The target was a protease inhibitor I42 family protein from an unclassified Acinetobacter, possibly a single domain of it. Its site spanned several strands and adjoining loops, mixing hydrophobic, polar and charged side chains. The binder was an antibody Fv, with heavy (HC) and light (LC) chains each numbered sequentially.

Target: MTKKVILSLMSSVMILTGCQTSLLGQKKPQADFVYTNQQKCENPVQLKVGQTFRFNAAENVTTGYYWALTSFDDTLLKVEQSYVSDYAKPNMVGVGGTKSFIFTALKSGQTAIELHHGRGGSRYDSVSWQCKIQISDAIQ

Starting design: VH: QVQLVQSGAEVKKTGSSVKVSCKASGYDFDSYNIHWVRQAPGQALEWMGHFWPDFDGPKYNDKFKGRVTLTVDRSMSTAYMELSSLRSEDTAMYYCKTGGIDFDYWGQGTMVTVSS VL: DIVMTQSPDSLAVSLGERATINCKSSQSSSSSQGVEIIITWYQQKPGQPPKLLIYWTDIRESGVPDRFSGSGSGTDFTLTISSLQAEDVAVYYCQNVNTSRYTFGQGTKVEIK

In silico complex, binder last:
């Protein structure tokens, strides 16, 4: 399946003005690789320093289940986490949402990430998601 | 049944090298990395490094900078740890183990004794 | 980067009494924001490789008696043996497993008495 490219190349025709303005006041979108827990990783995902890799998955902590980052190399990757509630589903008790892990490549090298979905105290139904990542030098 | 079988004990002289093998069976060798951990007599466990079998580029504990080399032979499902420029302080039990938070299998250990 | 410090270095506990082993990390998270430290507890008897007791901080491995429990978060983690048995005489290690360091604590020797 084709990966979503978040960075629209700034519409090549209008770029000169937009790029200069962005340097002064706005962050330009960066190229992202985006996966869900239902998509297999390309193994490896090819990143350049400064590029981002995003993992999105359904999470409903009221069930006791959550996603955890159980392995990564923090010298090569920076990670940020976020959660967006599904409160737009008013008929559900214990509303869920989407958990995101956003990785930023810091240095060239090779690593893997490992994410697990399970519940505290007993992870009987836990599942894992793994992805190997190759990071190359680049200036964005 | 997952099993890691290591090569036999070694007696080495200071300044030489040792290469320990770790043959894996009972699982998909490419699905987990292999870690190497050592333990000097009466001392704590010490992580040395790991290697993903299908992924080029092992990772090392900086303490062993330039002296340890991790390799794999995927066709034989075997991992190797080579430690060079041996010192008496390298006398230890050397273990291989599988990676993964809930996938924890250890080899039986390989005693390496280094004497002058 | 992350140092795991166990206390005490050794302890003697009467049969049937509680043994408590502490493990403290030098950091509450990796260099990445919001990633909690996750630890594993091992039991090691003489002449044997370490045996997994507790993974993901608080989950007992299959076949581990329910007298063993793990707890903690942030920088402070605990292994508890609720009622010490003779076969529990061993050295216990904590290990950080979700950073690039895979650092072990120095071990805690548990003895009867």

All structures and effects described here were predicted by a model, and none was measured. Each trial was made on, and compared with, the best design so far, called the parent.

## Trial 1: HC I101F

HC I101F had far lower predicted affinity than the parent. The CDR-H3 isoleucine had packed against target T70 and H116, whereas the variant could not be placed reliably. A larger, rigid ring may not have fitted that space.

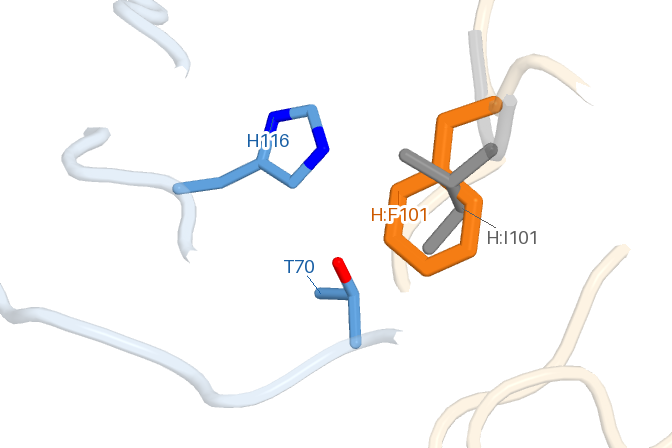
HC I101F beside target T70 and H116, with the old side chain gray, the new one orange and target residues blue. Throughout, dashed lines are the polar contacts of just the one model drawn; the text goes by what most predictions agree on, which may be fewer bonds.

## Trial 2: HC K59F

For HC K59F, the model expected binding to fall sharply. In CDR-H2, K59 had formed a salt bridge with target D73 and a hydrogen bond to the target Q110 backbone. Phenylalanine can make neither, which probably explained the lack of a dependable binding mode.

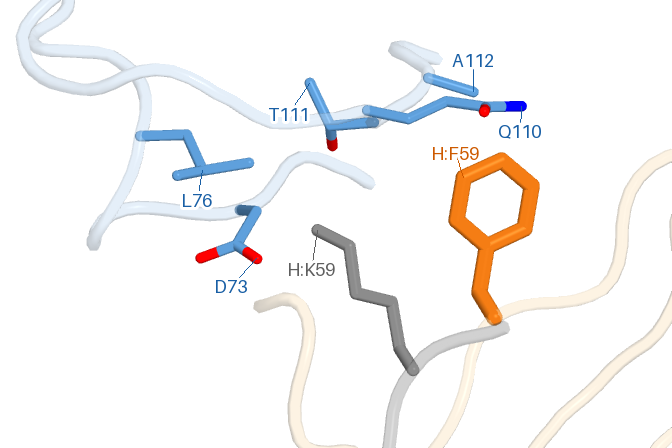
HC K59F near target D73, Q110, T111 and A112.

## Trial 3: LC S31R/T99G

Introduced into the parent, LC S31R/T99G severely impaired predicted binding. S31 in CDR-L1 had only grazed target D74, and T99 in CDR-L3 had grazed target F72 and D74. The variant's placement was uncertain, and neither edit could be singled out.

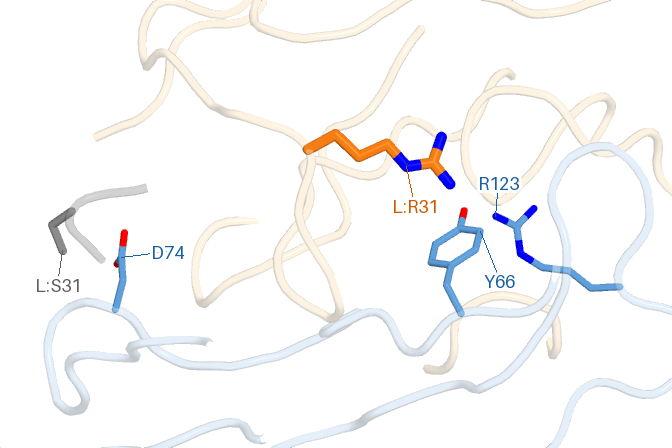
LC S31R laid onto the parent's pose, with target Y66, D74 and R123.

## Trial 4: LC Y55H

LC Y55H was expected to weaken binding greatly. This framework tyrosine had no persistent target contact, so lost contacts did not explain why the variant failed to settle. The larger ring may have supported neighboring CDR-L2.

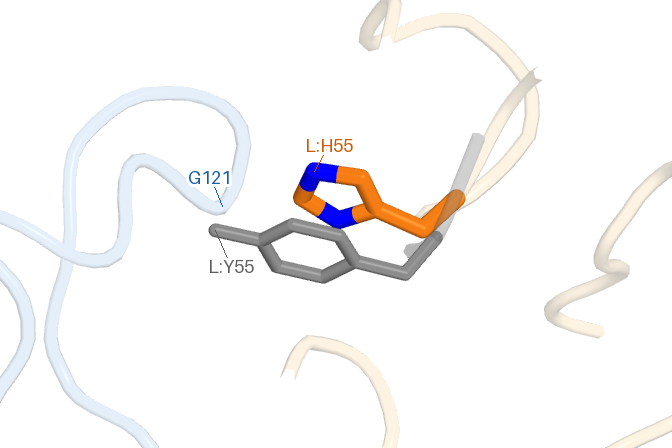
LC Y55H near target G121.

## Trial 5: LC T57N

The modelled interaction benefited from LC T57N, and the variant became the parent. Neither side chain at this CDR-L2 position held a lasting target contact, but adjacent LC W56 gained a hydrogen bond to target Y66. The effect was plausibly indirect, through a small adjustment of the loop.

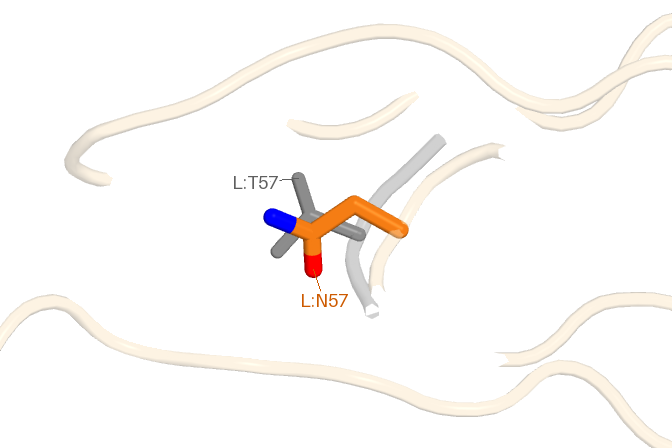
LC T57N, with no target residue close enough to be drawn.

## Trial 6: HC Y32T/LC I38T

Modelling HC Y32T/LC I38T suggested much poorer binding. HC Y32 in CDR-H1 had brushed target Q130, and LC I38 in CDR-L1 had packed against target T70. No reliable complex emerged. Both edits removed nonpolar bulk, and either could have loosened the fit.

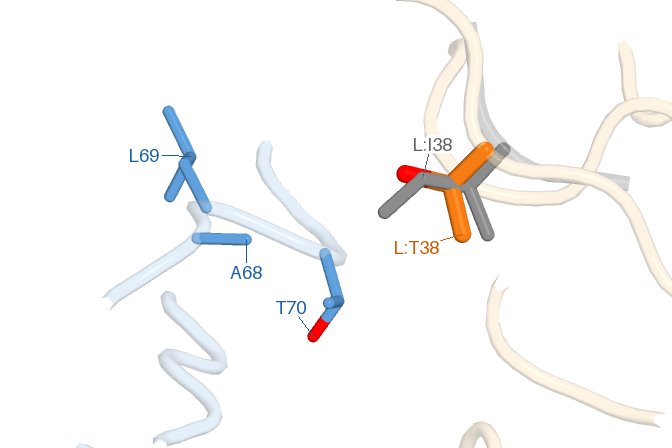
LC I38T beside target A68, L69 and T70.

## Trial 7: HC W52N/LC D58L

Predicted affinity was far lower with HC W52N/LC D58L. HC W52 in CDR-H2 had rested on target A112 and K132, while LC D58 in CDR-L2 had contacted target G120 and hydrogen bonded to the G121 backbone. The variant had no well-defined pose, perhaps because it gave up a broad aromatic surface and a polar anchor together.

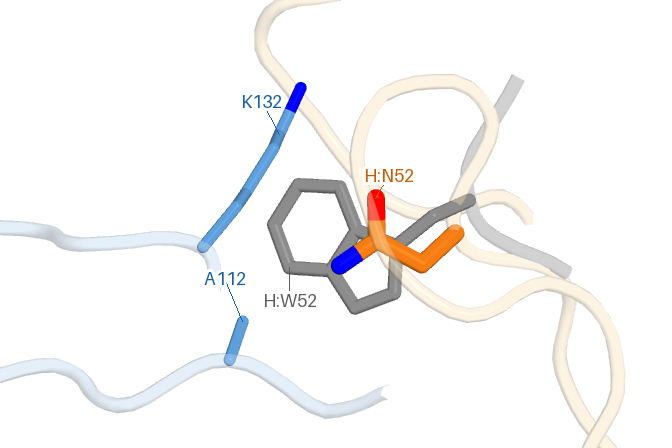
HC W52N laid onto the parent's pose, with target A112 and K132.

## Trial 8: LC S30L/S62T

For LC S30L/S62T, the model expected binding to hold roughly level, and the parent was retained. In CDR-L1, L30 packed against target F72, where serine had merely grazed target D74. In CDR-L2, T62 turned a marginal contact with target R123 into a hydrogen bond. These added contacts brought no clear net advantage.

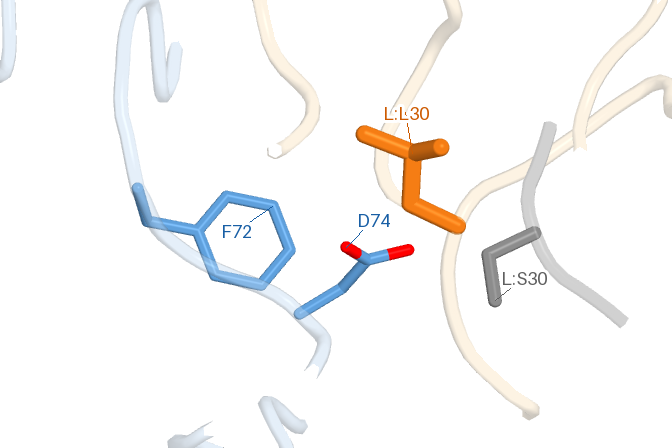
LC S30L beside target F72 and D74.

## Trial 9: HC G57D

Placed in the parent, HC G57D improved predicted binding and was carried forward. The CDR-H2 glycine had made only slight contact with target Q110, whereas aspartate packed against it and hydrogen bonded to its backbone. A side chain here apparently filled unused space. Elsewhere, LC E36 gained packing on target Y66, and HC K59 lost its salt bridge with target D73, suggesting that this ion pair was dispensable.

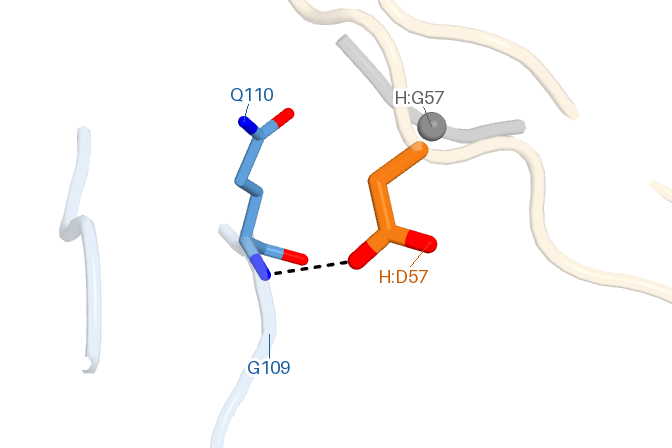
HC G57D beside target G109 and Q110.

## Trial 10: LC Y55A/R101F

LC Y55A/R101F was expected to weaken binding substantially. In this parent, framework Y55 packed against and hydrogen bonded to target R123, while R101 in CDR-L3 lightly touched target T75. The variant could not be positioned with confidence. Losing the tyrosine was a plausible cause, consistent with trial 4, although R101F may also have contributed.

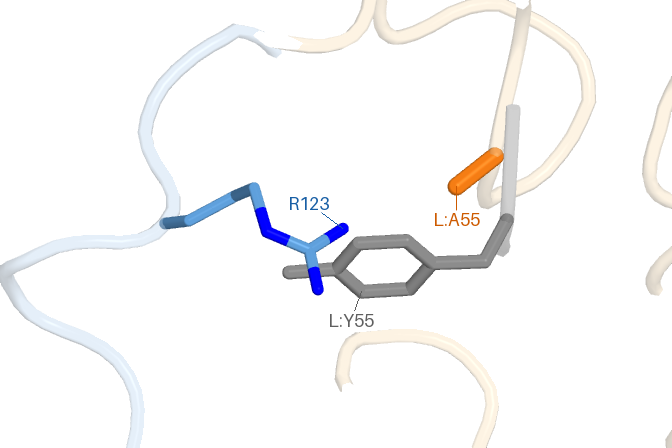
LC Y55A near target R123.

## Trial 11: LC T99G

The modelled interaction suffered badly with LC T99G alone. Threonine had only skimmed target F72 and D74, which did little to explain the absence of a credible pose. Glycine may have left CDR-L3 too flexible in this parent.

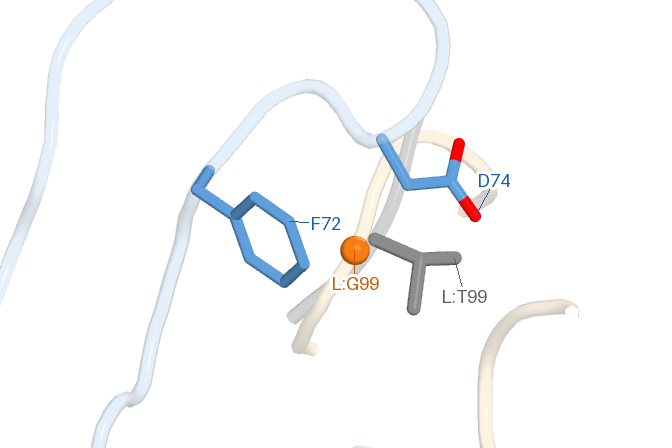
LC T99G beside target F72 and D74.

## Trial 12: HC D57L/LC T99G

Modelling HC D57L/LC T99G suggested better binding, and the variant became the parent. HC L57 gave up aspartate's hydrogen bond but extended its packing from target Q110 to T111 and K132. LC G99 replaced threonine's faint contacts with backbone-to-backbone hydrogen bonds to target L69, T70 and F72.

The pose shifted. HC H50 gained a hydrogen bond to target S71, and HC F55 gained packing on target A112 and Q130, while HC D30, W52 and D54 lost contacts with target K132. Since T99G alone had been unfavorable, leucine may have encouraged a pose in which glycine let CDR-L3 approach the target backbone. D57L was not tried alone, so its separate contribution remained unknown.

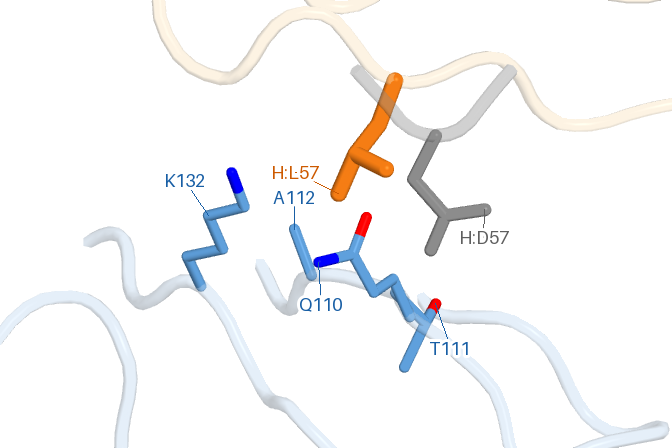
HC D57L with target Q110, T111, A112 and K132, the old binder laid onto the new pose.

## Trial 13: LC S32E/N98W

LC S32E/N98W had much lower predicted affinity than the parent. In CDR-L1, S32 had hydrogen bonded to target D74, whereas glutamate kept no stable contact, possibly through charge repulsion. In CDR-L3, W98 packed on target A68 and L69 and bonded to the L69 backbone, replacing asparagine's bond to the T70 backbone. LC S31 lost its packing on target D74, and HC I101 moved from target H116 and G121 to T70. The two edits' effects could not be separated.

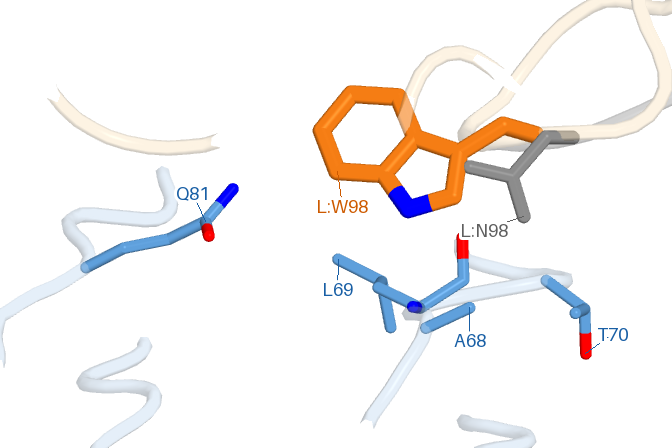
LC N98W beside target A68, L69, T70 and Q81.

## Trial 14: LC S100G

For LC S100G, the model expected a steep fall in binding. The CDR-L3 serine had packed against target F72 and D74 and hydrogen bonded to their backbones; glycine barely reached F72. The pose shifted, with HC K59 losing its bond to target S71 and HC I101 losing target G121. New packing by HC W52 on target S71 and HC I101 on target T70 evidently did not compensate. The serine probably anchored the loop.

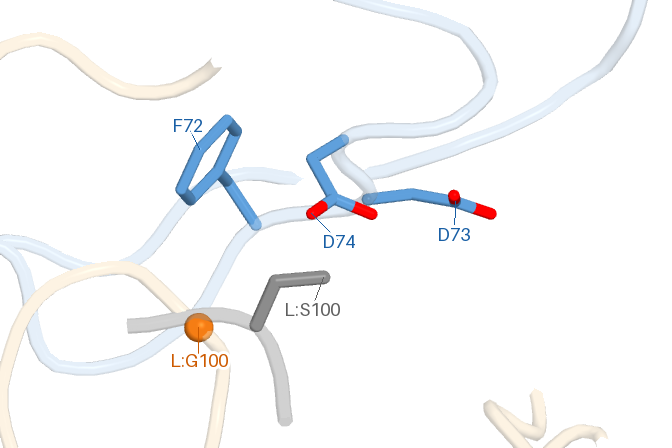
LC S100G beside target F72, D73 and D74.

## Final design and target preferences

The best design came from trial 12 and differed from the start by HC G57L/LC T57N/LC T99G. Its interface was modelled with confidence, and its predicted binding was far better than the starting design's.

Final design: VH: QVQLVQSGAEVKKTGSSVKVSCKASGYDFDSYNIHWVRQAPGQALEWMGHFWPDFDLPKYNDKFKGRVTLTVDRSMSTAYMELSSLRSEDTAMYYCKTGGIDFDYWGQGTMVTVSS VL: DIVMTQSPDSLAVSLGERATINCKSSQSSSSSQGVEIIITWYQQKPGQPPKLLIYWNDIRESGVPDRFSGSGSGTDFTLTISSLQAEDVAVYYCQNVNGSRYTFGQGTKVEIK

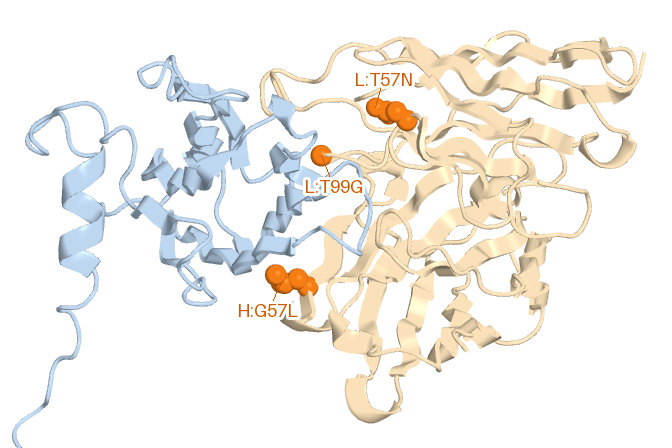
The final complex, with the target pale blue, the binder pale orange and side chains that differ from the start as orange spheres.

The predictions favored small or polar CDR-L3 residues along target L69 to D74: LC N98, G99 and S100 bonded to its backbone, with glycine at 99 succeeding only alongside HC L57. Target S71 and D74 took polar partners, including HC H50 and K59 for the former and LC S32 and R101 for the latter. Hydrophobic HC W52, F55 and L57 together covered target Q110 to A112 and Q130 to K132. LC W56 and HC I101 packed around target H116 and G121, with W56 also bonding to target Y66, apparently helped by LC N57. HC D102 paired with target R123.

The predictions disfavored phenylalanine at HC 59 or 101, replacing LC Y55, and removing the LC S100 side chain. Less certainly, because the edits came in pairs, they argued against shrinking HC W52 or LC I38, enlarging LC N98, and placing an acidic residue near target D74.